The target is an HRDC domain-containing protein from the Chryseobacterium group, and the sequence used here may be just one domain of it. Its site for this binder, an antibody Fv, is a surface of helices and the loops that join them.

Target sequence: MKVKVFQIRISEEFLTADQNAINDFLEENDVMNTNSKLIEDEMNYWSVLISYQEKKSKPVSSKAVPISEEELSEEEMIIYNKLKDWRSEKAKESQLPAYIIFHNAHLLSIAKQKPSNLEDLEQINGLGKSKTEKYGTEIIEVLENA

Starting Fv: VH: EVQLVESGGGLIQPGGSLRLSCVVSGFTISKDDISWIRQAPGKGLEWVSVIDPDGKAWYADSVKGRFTISRDSSQNTLYLQMNSLRAEDTAVYYCARQDMGLNAWGQGTLVTVSS VL: DIQMTQSPSPLSASVGDRVTITCQASQDIDDYLNWYQQKPGKAPKLLIHDADILQAGVPSRFSGSGSGTDFTFTISSLQPEDIATYYCQQESGLELTFGGGTKVEIK

Co-folded model of the target and the binder:
Amino acid sequence: MKVKVFQIRISEEFLTADQNAINDFLEENDVMNTNSKLIEDEMNYWSVLISYQEKKSKPVSSKAVPISEEELSEEEMIIYNKLKDWRSEKAKESQLPAYIIFHNAHLLSIAKQKPSNLEDLEQINGLGKSKTEKYGTEIIEVLENA
Amino acid sequence: EVQLVESGGGLIQPGGSLRLSCVVSGFTISKDDISWIRQAPGKGLEWVSVIDPDGKAWYADSVKGRFTISRDSSQNTLYLQMNSLRAEDTAVYYCARQDMGLNAWGQGTLVTVSS
Amino acid sequence: DIQMTQSPSPLSASVGDRVTITCQASQDIDDYLNWYQQKPGKAPKLLIHDADILQAGVPSRFSGSGSGTDFTFTISSLQPEDIATYYCQQESGLELTFGGGTKVEIK
């Protein structure tokens, strides 16, 4: 459990910006409790104490260093090439460019992280629910058969 | 560092032909999707063509049949062959790498089609 | 192909203002929408991909939101160096169509 204090200044200059800051924080974290008090001073403001936990979302390490093809191990390269072959076949079936299926960056991340299920696959940055729902089962099968 | 440098633009009469080149460094041209994007003077951006890693090409309807995208992997160079040029093809032409958006762009080359 | 309608265009605002640009797609494009900044005489620069993911090195005052057909690009506090034309662009369909652009100027 962590805590953070916000000040929401009541003025035309600052109110909107201060509200946006706390609202962004509320969206990014699991809030357990809030306490607020109006502080009367030269400029009035709400002092807001928030008790929270950070959401379990994207692994930070998956985005800390850009992944290039040259950074793949021999095993990871084999997986990446199988994923590219799968993408090429899917693109032919759909009569669409390969990038509409997946970008190279997606396939590099999949080869590196080797997600074992749809939940893990969905956590890879840039995939989201739509591509996971459409292609996720096939991707997991490619990884299992590699 | 990723760099793309366009060349081959110039003044041409309607019905003429030009070939644009895009020399790429910092990545291998045959491994990424690479697009041509154009911008008429004072106007917005318009996608023109893309070539994918398998060498397959797609075109905007406005240029289909007149333009051909190709590449030479040994020279790490992308080409756009433009035939039967029209006044409405006048634009700055950019090449750009496409990988979760158009994330690297050249500085463009101007093509002017005028009598 | 998928049409992208962008508004407002143009837009004048003061330094420090919150600037909001909207983009509407003619059909559902999920979150496959990118935002670009183009300064005069320069090539476009990718700021945001997949509706809300900032490119590395892009200041945090820039943000994006939306899915489906309605998307919003926001500059939380306009700075002088943000004078540019901003474009949305979809990556859902075969043709990568762009919005018409929003030229942002300082009053």

All structures and changes in binding described here come from computation, not from experiment. Numbering runs sequentially along each chain and follows no antibody scheme. Binder residues are marked heavy or light, and all others belong to the target.

At the start, heavy D33, V50 and Q98 and light L96 gather around target Y99, while heavy W58 and light L94 rest against target P97. Heavy K31, D32, D99 and M100 engage the target from H103 to H106, and light D30 and Y32 hydrogen-bond to target S130. Each round makes a substitution in the best design so far, called the parent, and is judged against it.

Round 1 tries M to H at heavy position 100, in CDR-H3: a probable impairment. The methionine lies against target H103, A105 and H106, and its backbone hydrogen-bonds to H103. Histidine instead contacts N104 and A105, bonding to the A105 backbone, and the pose shifts. Light I53 reaches target K63, but heavy D32 and D99 lose their hydrogen bonds to N104 and A105, respectively. A rigid, polar ring apparently cannot settle here without disturbing its neighbours.

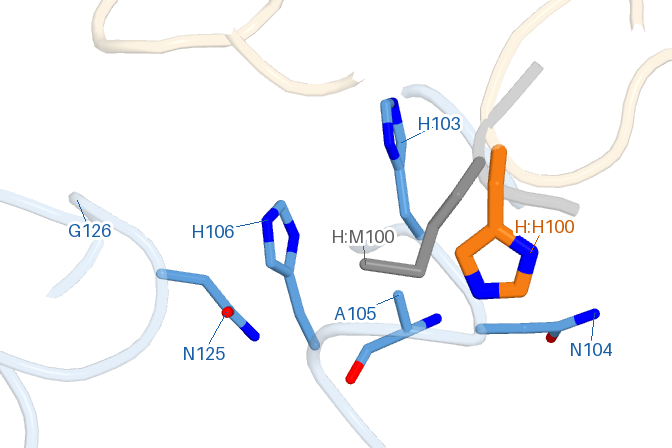
M to H at heavy position 100, with the old side chain in gray, the new one in orange and target residues, including H103 to H106, in blue. Throughout, dashed lines are the polar contacts of just the one model drawn; the text goes by what most predictions agree on, which may be fewer bonds.

Round 2, M to L at heavy position 100, probably gives a better binder. Leucine keeps the backbone hydrogen bond and the same contacts with target H103, A105 and H106, while light I53 gains contact with target N125. Leucine is hydrophobic like methionine but has fewer rotatable bonds, so it may give up less freedom in filling the same space. This variant becomes the parent.

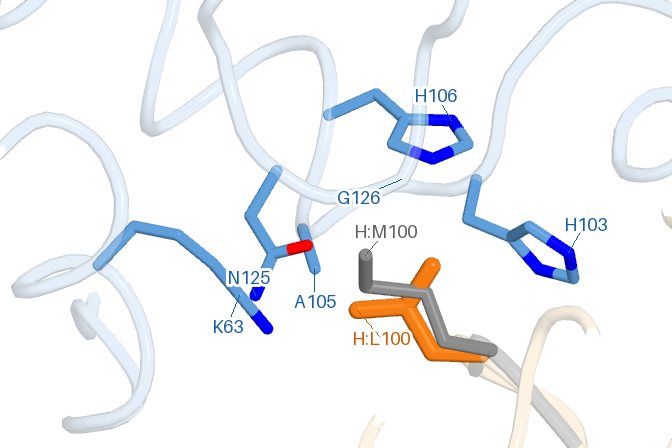
M to L at heavy position 100, beside target H103, A105 and H106.

The round 3 variant, K to R at heavy position 56 in CDR-H2, is a keeper, predicted to bind better. The lysine has no lasting contact with the target, whereas arginine leans on A91, in a target helix, and hydrogen-bonds to its backbone. Nearby, heavy D52 gains contact with P97 and a hydrogen bond to the A98 backbone. The charge is unchanged, so the benefit likely comes from arginine's reach and its flat group of hydrogen-bond donors.

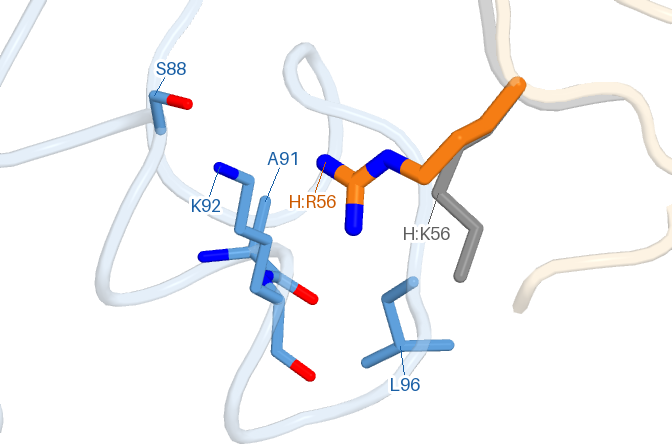
K to R at heavy position 56, with the old binder overlaid on the new pose, near target S88, A91, K92 and L96.

Round 4 evaluates L to F at heavy position 100, and the result is predicted to bind far more loosely than the parent. Phenylalanine touches the same three target residues and keeps the backbone bond to H103. The only loss is the contact between heavy D52 and target P97, which hardly explains so large a drop. The ring may be too bulky for this spot.

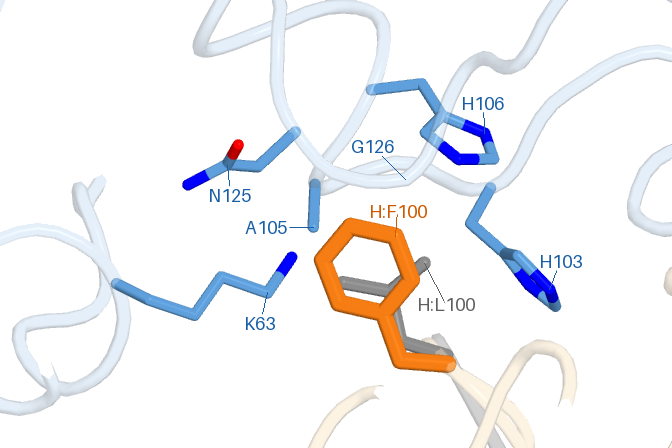
L to F at heavy position 100, beside target H103, A105 and H106.

Round 5 brings R to T at heavy position 56: a probable setback. Threonine gives up both of arginine's interactions with target A91 and finds no stable replacement. The pose moves, heavy D52 lets go of P97 and A98, and heavy D33 loses a hydrogen bond to the Y99 backbone. Threonine seems too short to bridge the gap, and the wider losses suggest that arginine helps seat the surrounding loops.

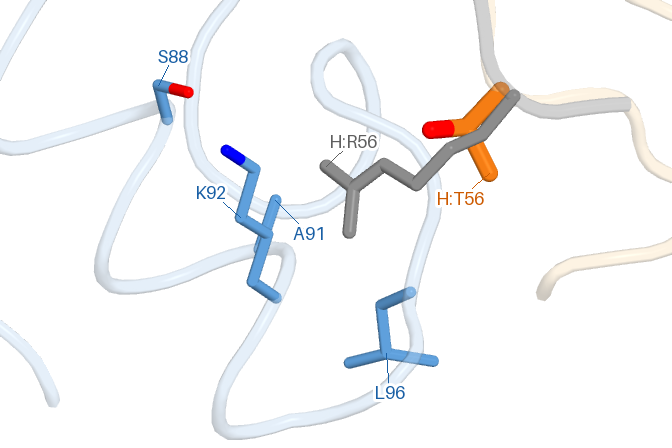
R to T at heavy position 56, near target S88, A91, K92 and L96.

Round 6, D to V at heavy position 54 in CDR-H2, probably yields a much worse binder. The aspartate hydrogen-bonds to target S88, which valine only grazes, and the bond from heavy D52 to the A98 backbone also disappears. Valine's side chain can neither donate nor accept a hydrogen bond, so the likely cost is leaving the serine without its polar partner.

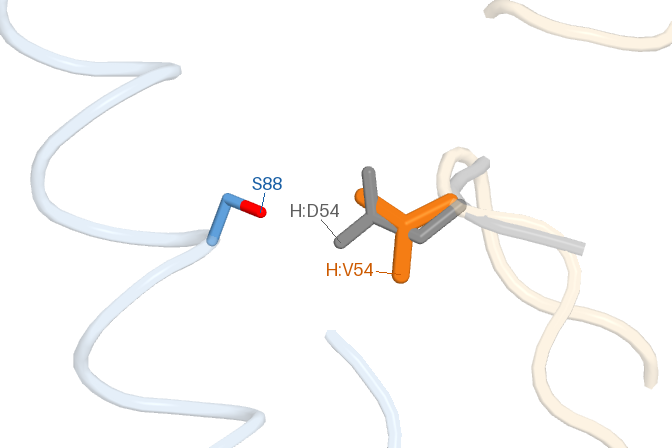
D to V at heavy position 54, next to target S88.

The round 7 variant, L to D at heavy position 100, is dropped, as it is predicted to bind worse. Aspartate retains the backbone bond to target H103, still touches H103 and H106, and even adds a hydrogen bond to H106, but it loses contact with A105. The extra bond presumably does not repay the lost hydrophobic packing and the cost of stripping water from a charged group.

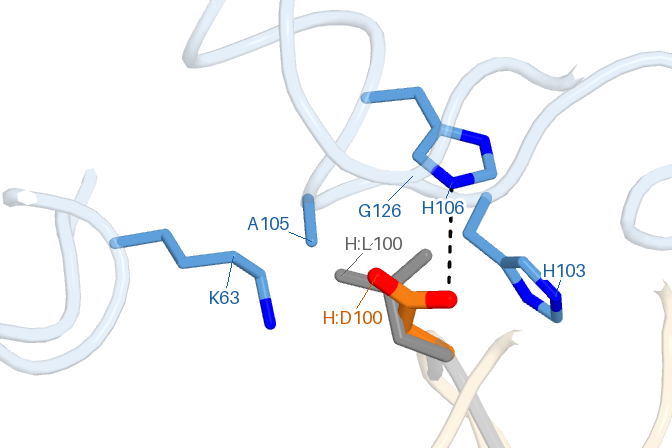
L to D at heavy position 100, beside target H103, A105 and H106.

In round 8 the substitution is R to Q at heavy position 56, and modelled binding is looser than the parent's. Arginine's hold on target A91 is gone, glutamine makes no persistent contact, and heavy D52 slips off P97. Lysine, threonine and glutamine can all donate hydrogen bonds, yet none engages the target from here, which points to arginine's particular length and shape.

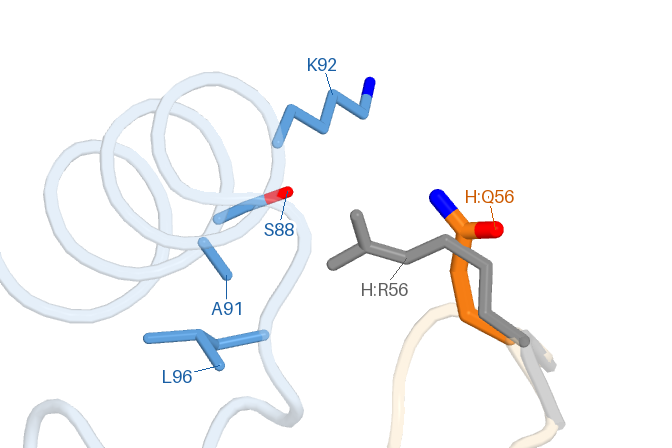
R to Q at heavy position 56, near target S88, A91, K92 and L96.

Round 9 tries S to P at light position 92, in CDR-L3: a probable improvement. Both residues merely brush target I100, so direct contact does not explain the gain. The pose shifts, however, with heavy D33 gaining a hydrogen bond to the A98 backbone and light Y32 settling against S130. Proline restricts the backbone and may hold the loop in a helpful shape. It joins heavy L100 and R56 in the parent.

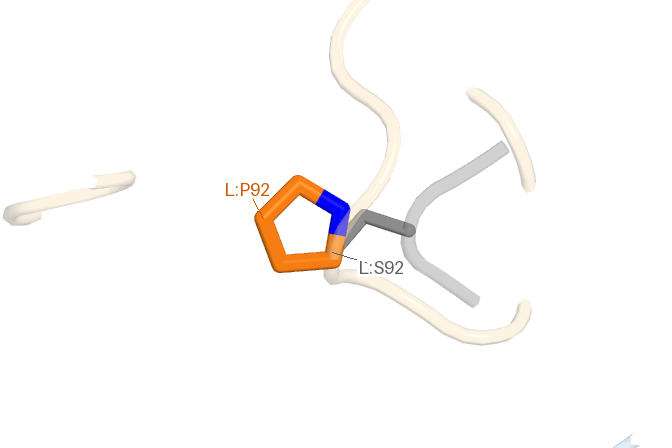
S to P at light position 92, with no target residue near enough to be drawn.

Round 10, D to Y at heavy position 33 in CDR-H1, probably makes a far worse binder. The aspartate sits against target A98 and Y99 and hydrogen-bonds to the backbone of both. With tyrosine, the complex cannot be modelled reliably, so its contacts are unknown. A plausible reading is that a large ring does not fit where a small carboxylate approaches the target's main chain.

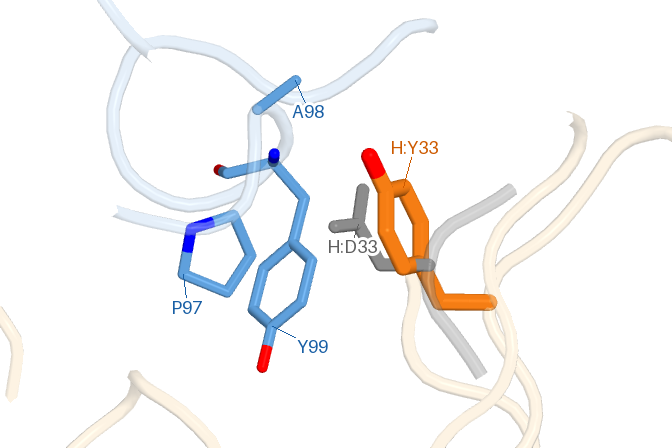
D to Y at heavy position 33, with target P97, A98 and Y99.

The round 11 variant, L to V at light position 94 in CDR-L3, shows no predicted gain or loss. In this parent the leucine only skims target P97, and valine makes similarly faint contact with target L96 and I100. Heavy R56 and W58 pick up hydrogen bonds to the backbones of A91 and Q95, respectively, without a net benefit. A smaller hydrophobic side chain seems tolerated, and the parent keeps leucine.

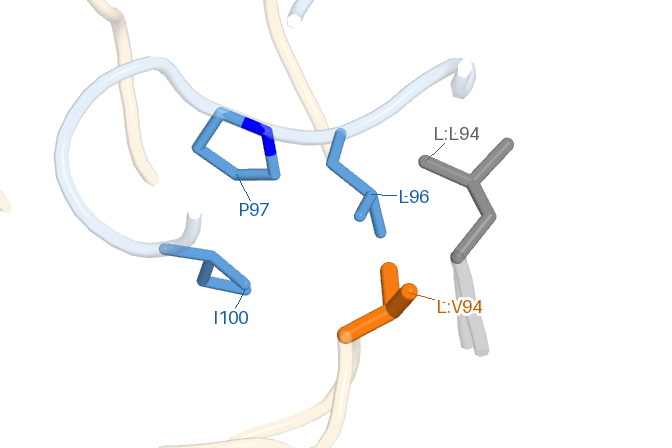
L to V at light position 94, near target L96, P97 and I100.

Round 12 evaluates L to K at light position 96, also in CDR-L3, and the result is expected to bind more tightly than the parent. The leucine touches target Y99, while lysine has no regular partner on the target, and light E91 loses its Y99 contact too. In exchange, light Y32 hydrogen-bonds to the L127 backbone and light L94 meets target I100. The benefit appears indirect, perhaps a reseating of the light-chain loops. Lysine is carried forward.

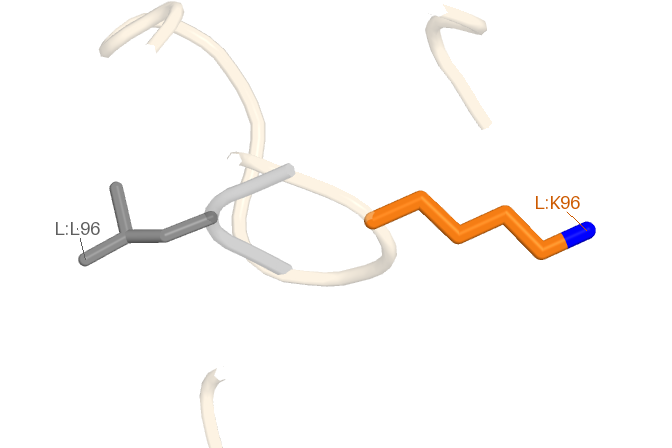
L to K at light position 96, with the old binder overlaid on the new pose and no target residue near enough to be drawn.

Round 13 brings D to N at heavy position 99, in CDR-H3: a probable wash. Asparagine preserves the aspartate's hydrogen bonds to the backbone of target N104 and A105, though it no longer packs against A105, and light L94 loses touch with target I100. This suggests that the hydrogen bonds matter more than the negative charge. The parent is unchanged.

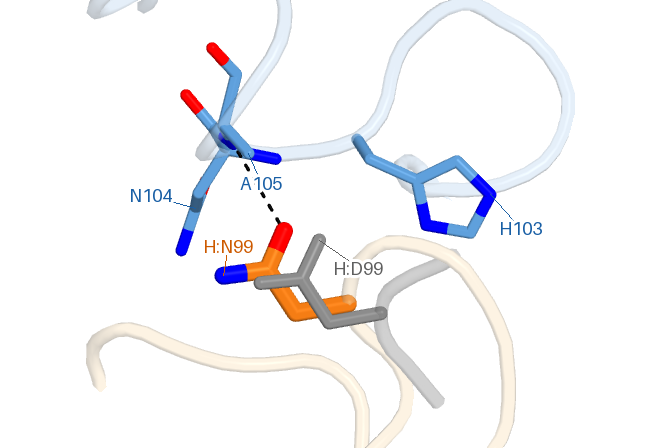
D to N at heavy position 99, beside target H103, N104 and A105.

Round 14, L to E at light position 94, probably produces a much weaker binder. In the current parent, leucine nestles among target P97, Y99 and I100, and glutamate holds on to none of them. Light K96 gains contact with Y99, but heavy D33 loses its packing against A98, and light Y32 its bond to the K131 backbone. Given that valine is tolerated in an earlier parent, the likely problem is a charge facing a hydrophobic patch.

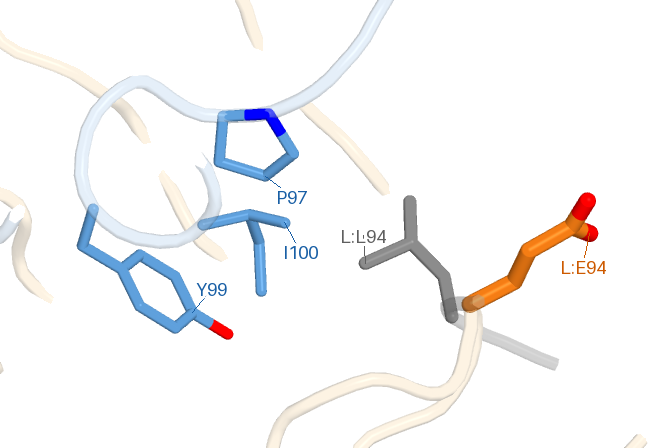
L to E at light position 94, near target P97, Y99 and I100.

The round 15 variant, I to N at light position 53 in CDR-L2, is predicted to bind neither better nor worse. Isoleucine rests on target N125, whereas asparagine has only glancing contact with S61 and N125. This loop contact seems to contribute little, and isoleucine stays.

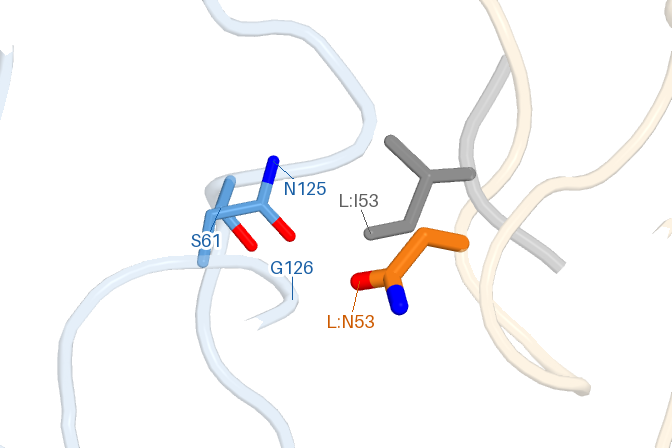
I to N at light position 53, near target S61, N125 and G126.

In round 16 the substitution is K to G at heavy position 31, in CDR-H1, and computed binding is about as tight as the parent's. Glycine gives up the salt bridge to target E69 but keeps the backbone hydrogen bond to N104, which needs no side chain. Salt bridges open to water often add little, and that may be the case here. The parent retains lysine.

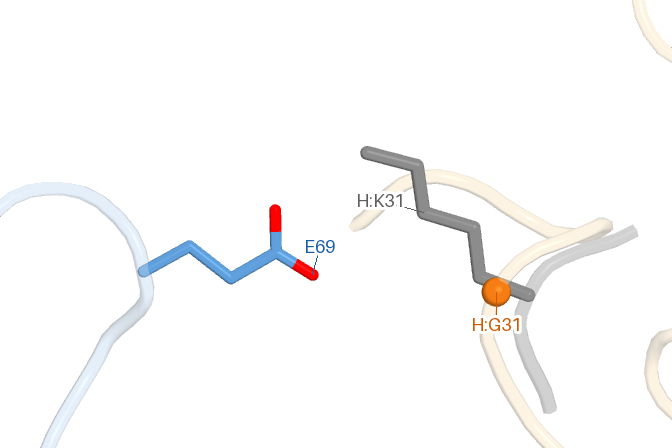
K to G at heavy position 31, with target E69.

The best design overall carries four substitutions: M to L at heavy position 100, K to R at heavy position 56, S to P at light position 92 and L to K at light position 96. It is predicted to bind far better than the starting Fv, and its interface is modelled with confidence.

Final Fv: VH: EVQLVESGGGLIQPGGSLRLSCVVSGFTISKDDISWIRQAPGKGLEWVSVIDPDGRAWYADSVKGRFTISRDSSQNTLYLQMNSLRAEDTAVYYCARQDLGLNAWGQGTLVTVSS VL: DIQMTQSPSPLSASVGDRVTITCQASQDIDDYLNWYQQKPGKAPKLLIHDADILQAGVPSRFSGSGSGTDFTFTISSLQPEDIATYYCQQEPGLEKTFGGGTKVEIK

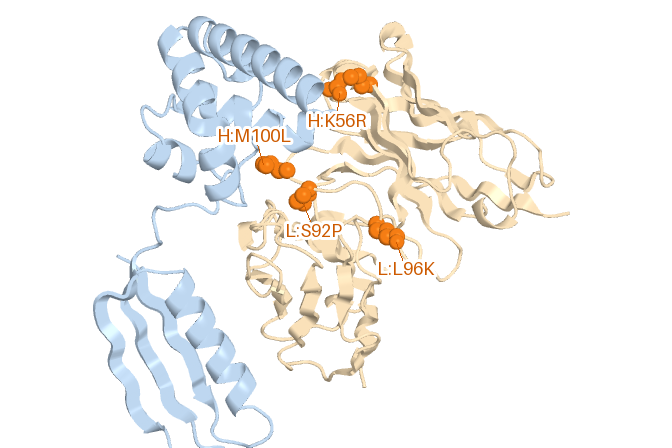
The whole final complex, with the target in pale blue, the binder in pale orange and the side chains that differ from the start as orange spheres.

The predictions favor a binder that follows the target from P97 to H106, pairing hydrogen bonds to its backbone with closely fitted hydrophobic contacts. They prefer a small polar aspartate at heavy position 33, against target A98 and Y99, and accept aspartate or asparagine at heavy position 99. Leucine is the best of the residues tried at heavy position 100, and light position 94 suits an aliphatic side chain facing target P97, Y99 and I100.

In CDR-H2, they favor aspartate at heavy position 54 as a partner for target S88, and arginine at heavy position 56, which in the final model lies along target A91 and K92 and bonds to the backbone of target L96. Proline at light position 92 and lysine at light position 96 are also favored, apparently for their effect on neighbouring residues. Heavy D52, heavy W58 and light Y32 are well engaged in that model but remain untested, while heavy position 31 and light position 53 each tolerate the one substitution tried.

The largest predicted penalties come from aromatic bulk at heavy position 33 or 100, a nonpolar side chain at heavy position 54 and a negative charge at light position 94. The predictions also argue against histidine or aspartate at heavy position 100, and against side chains shorter than arginine at heavy position 56.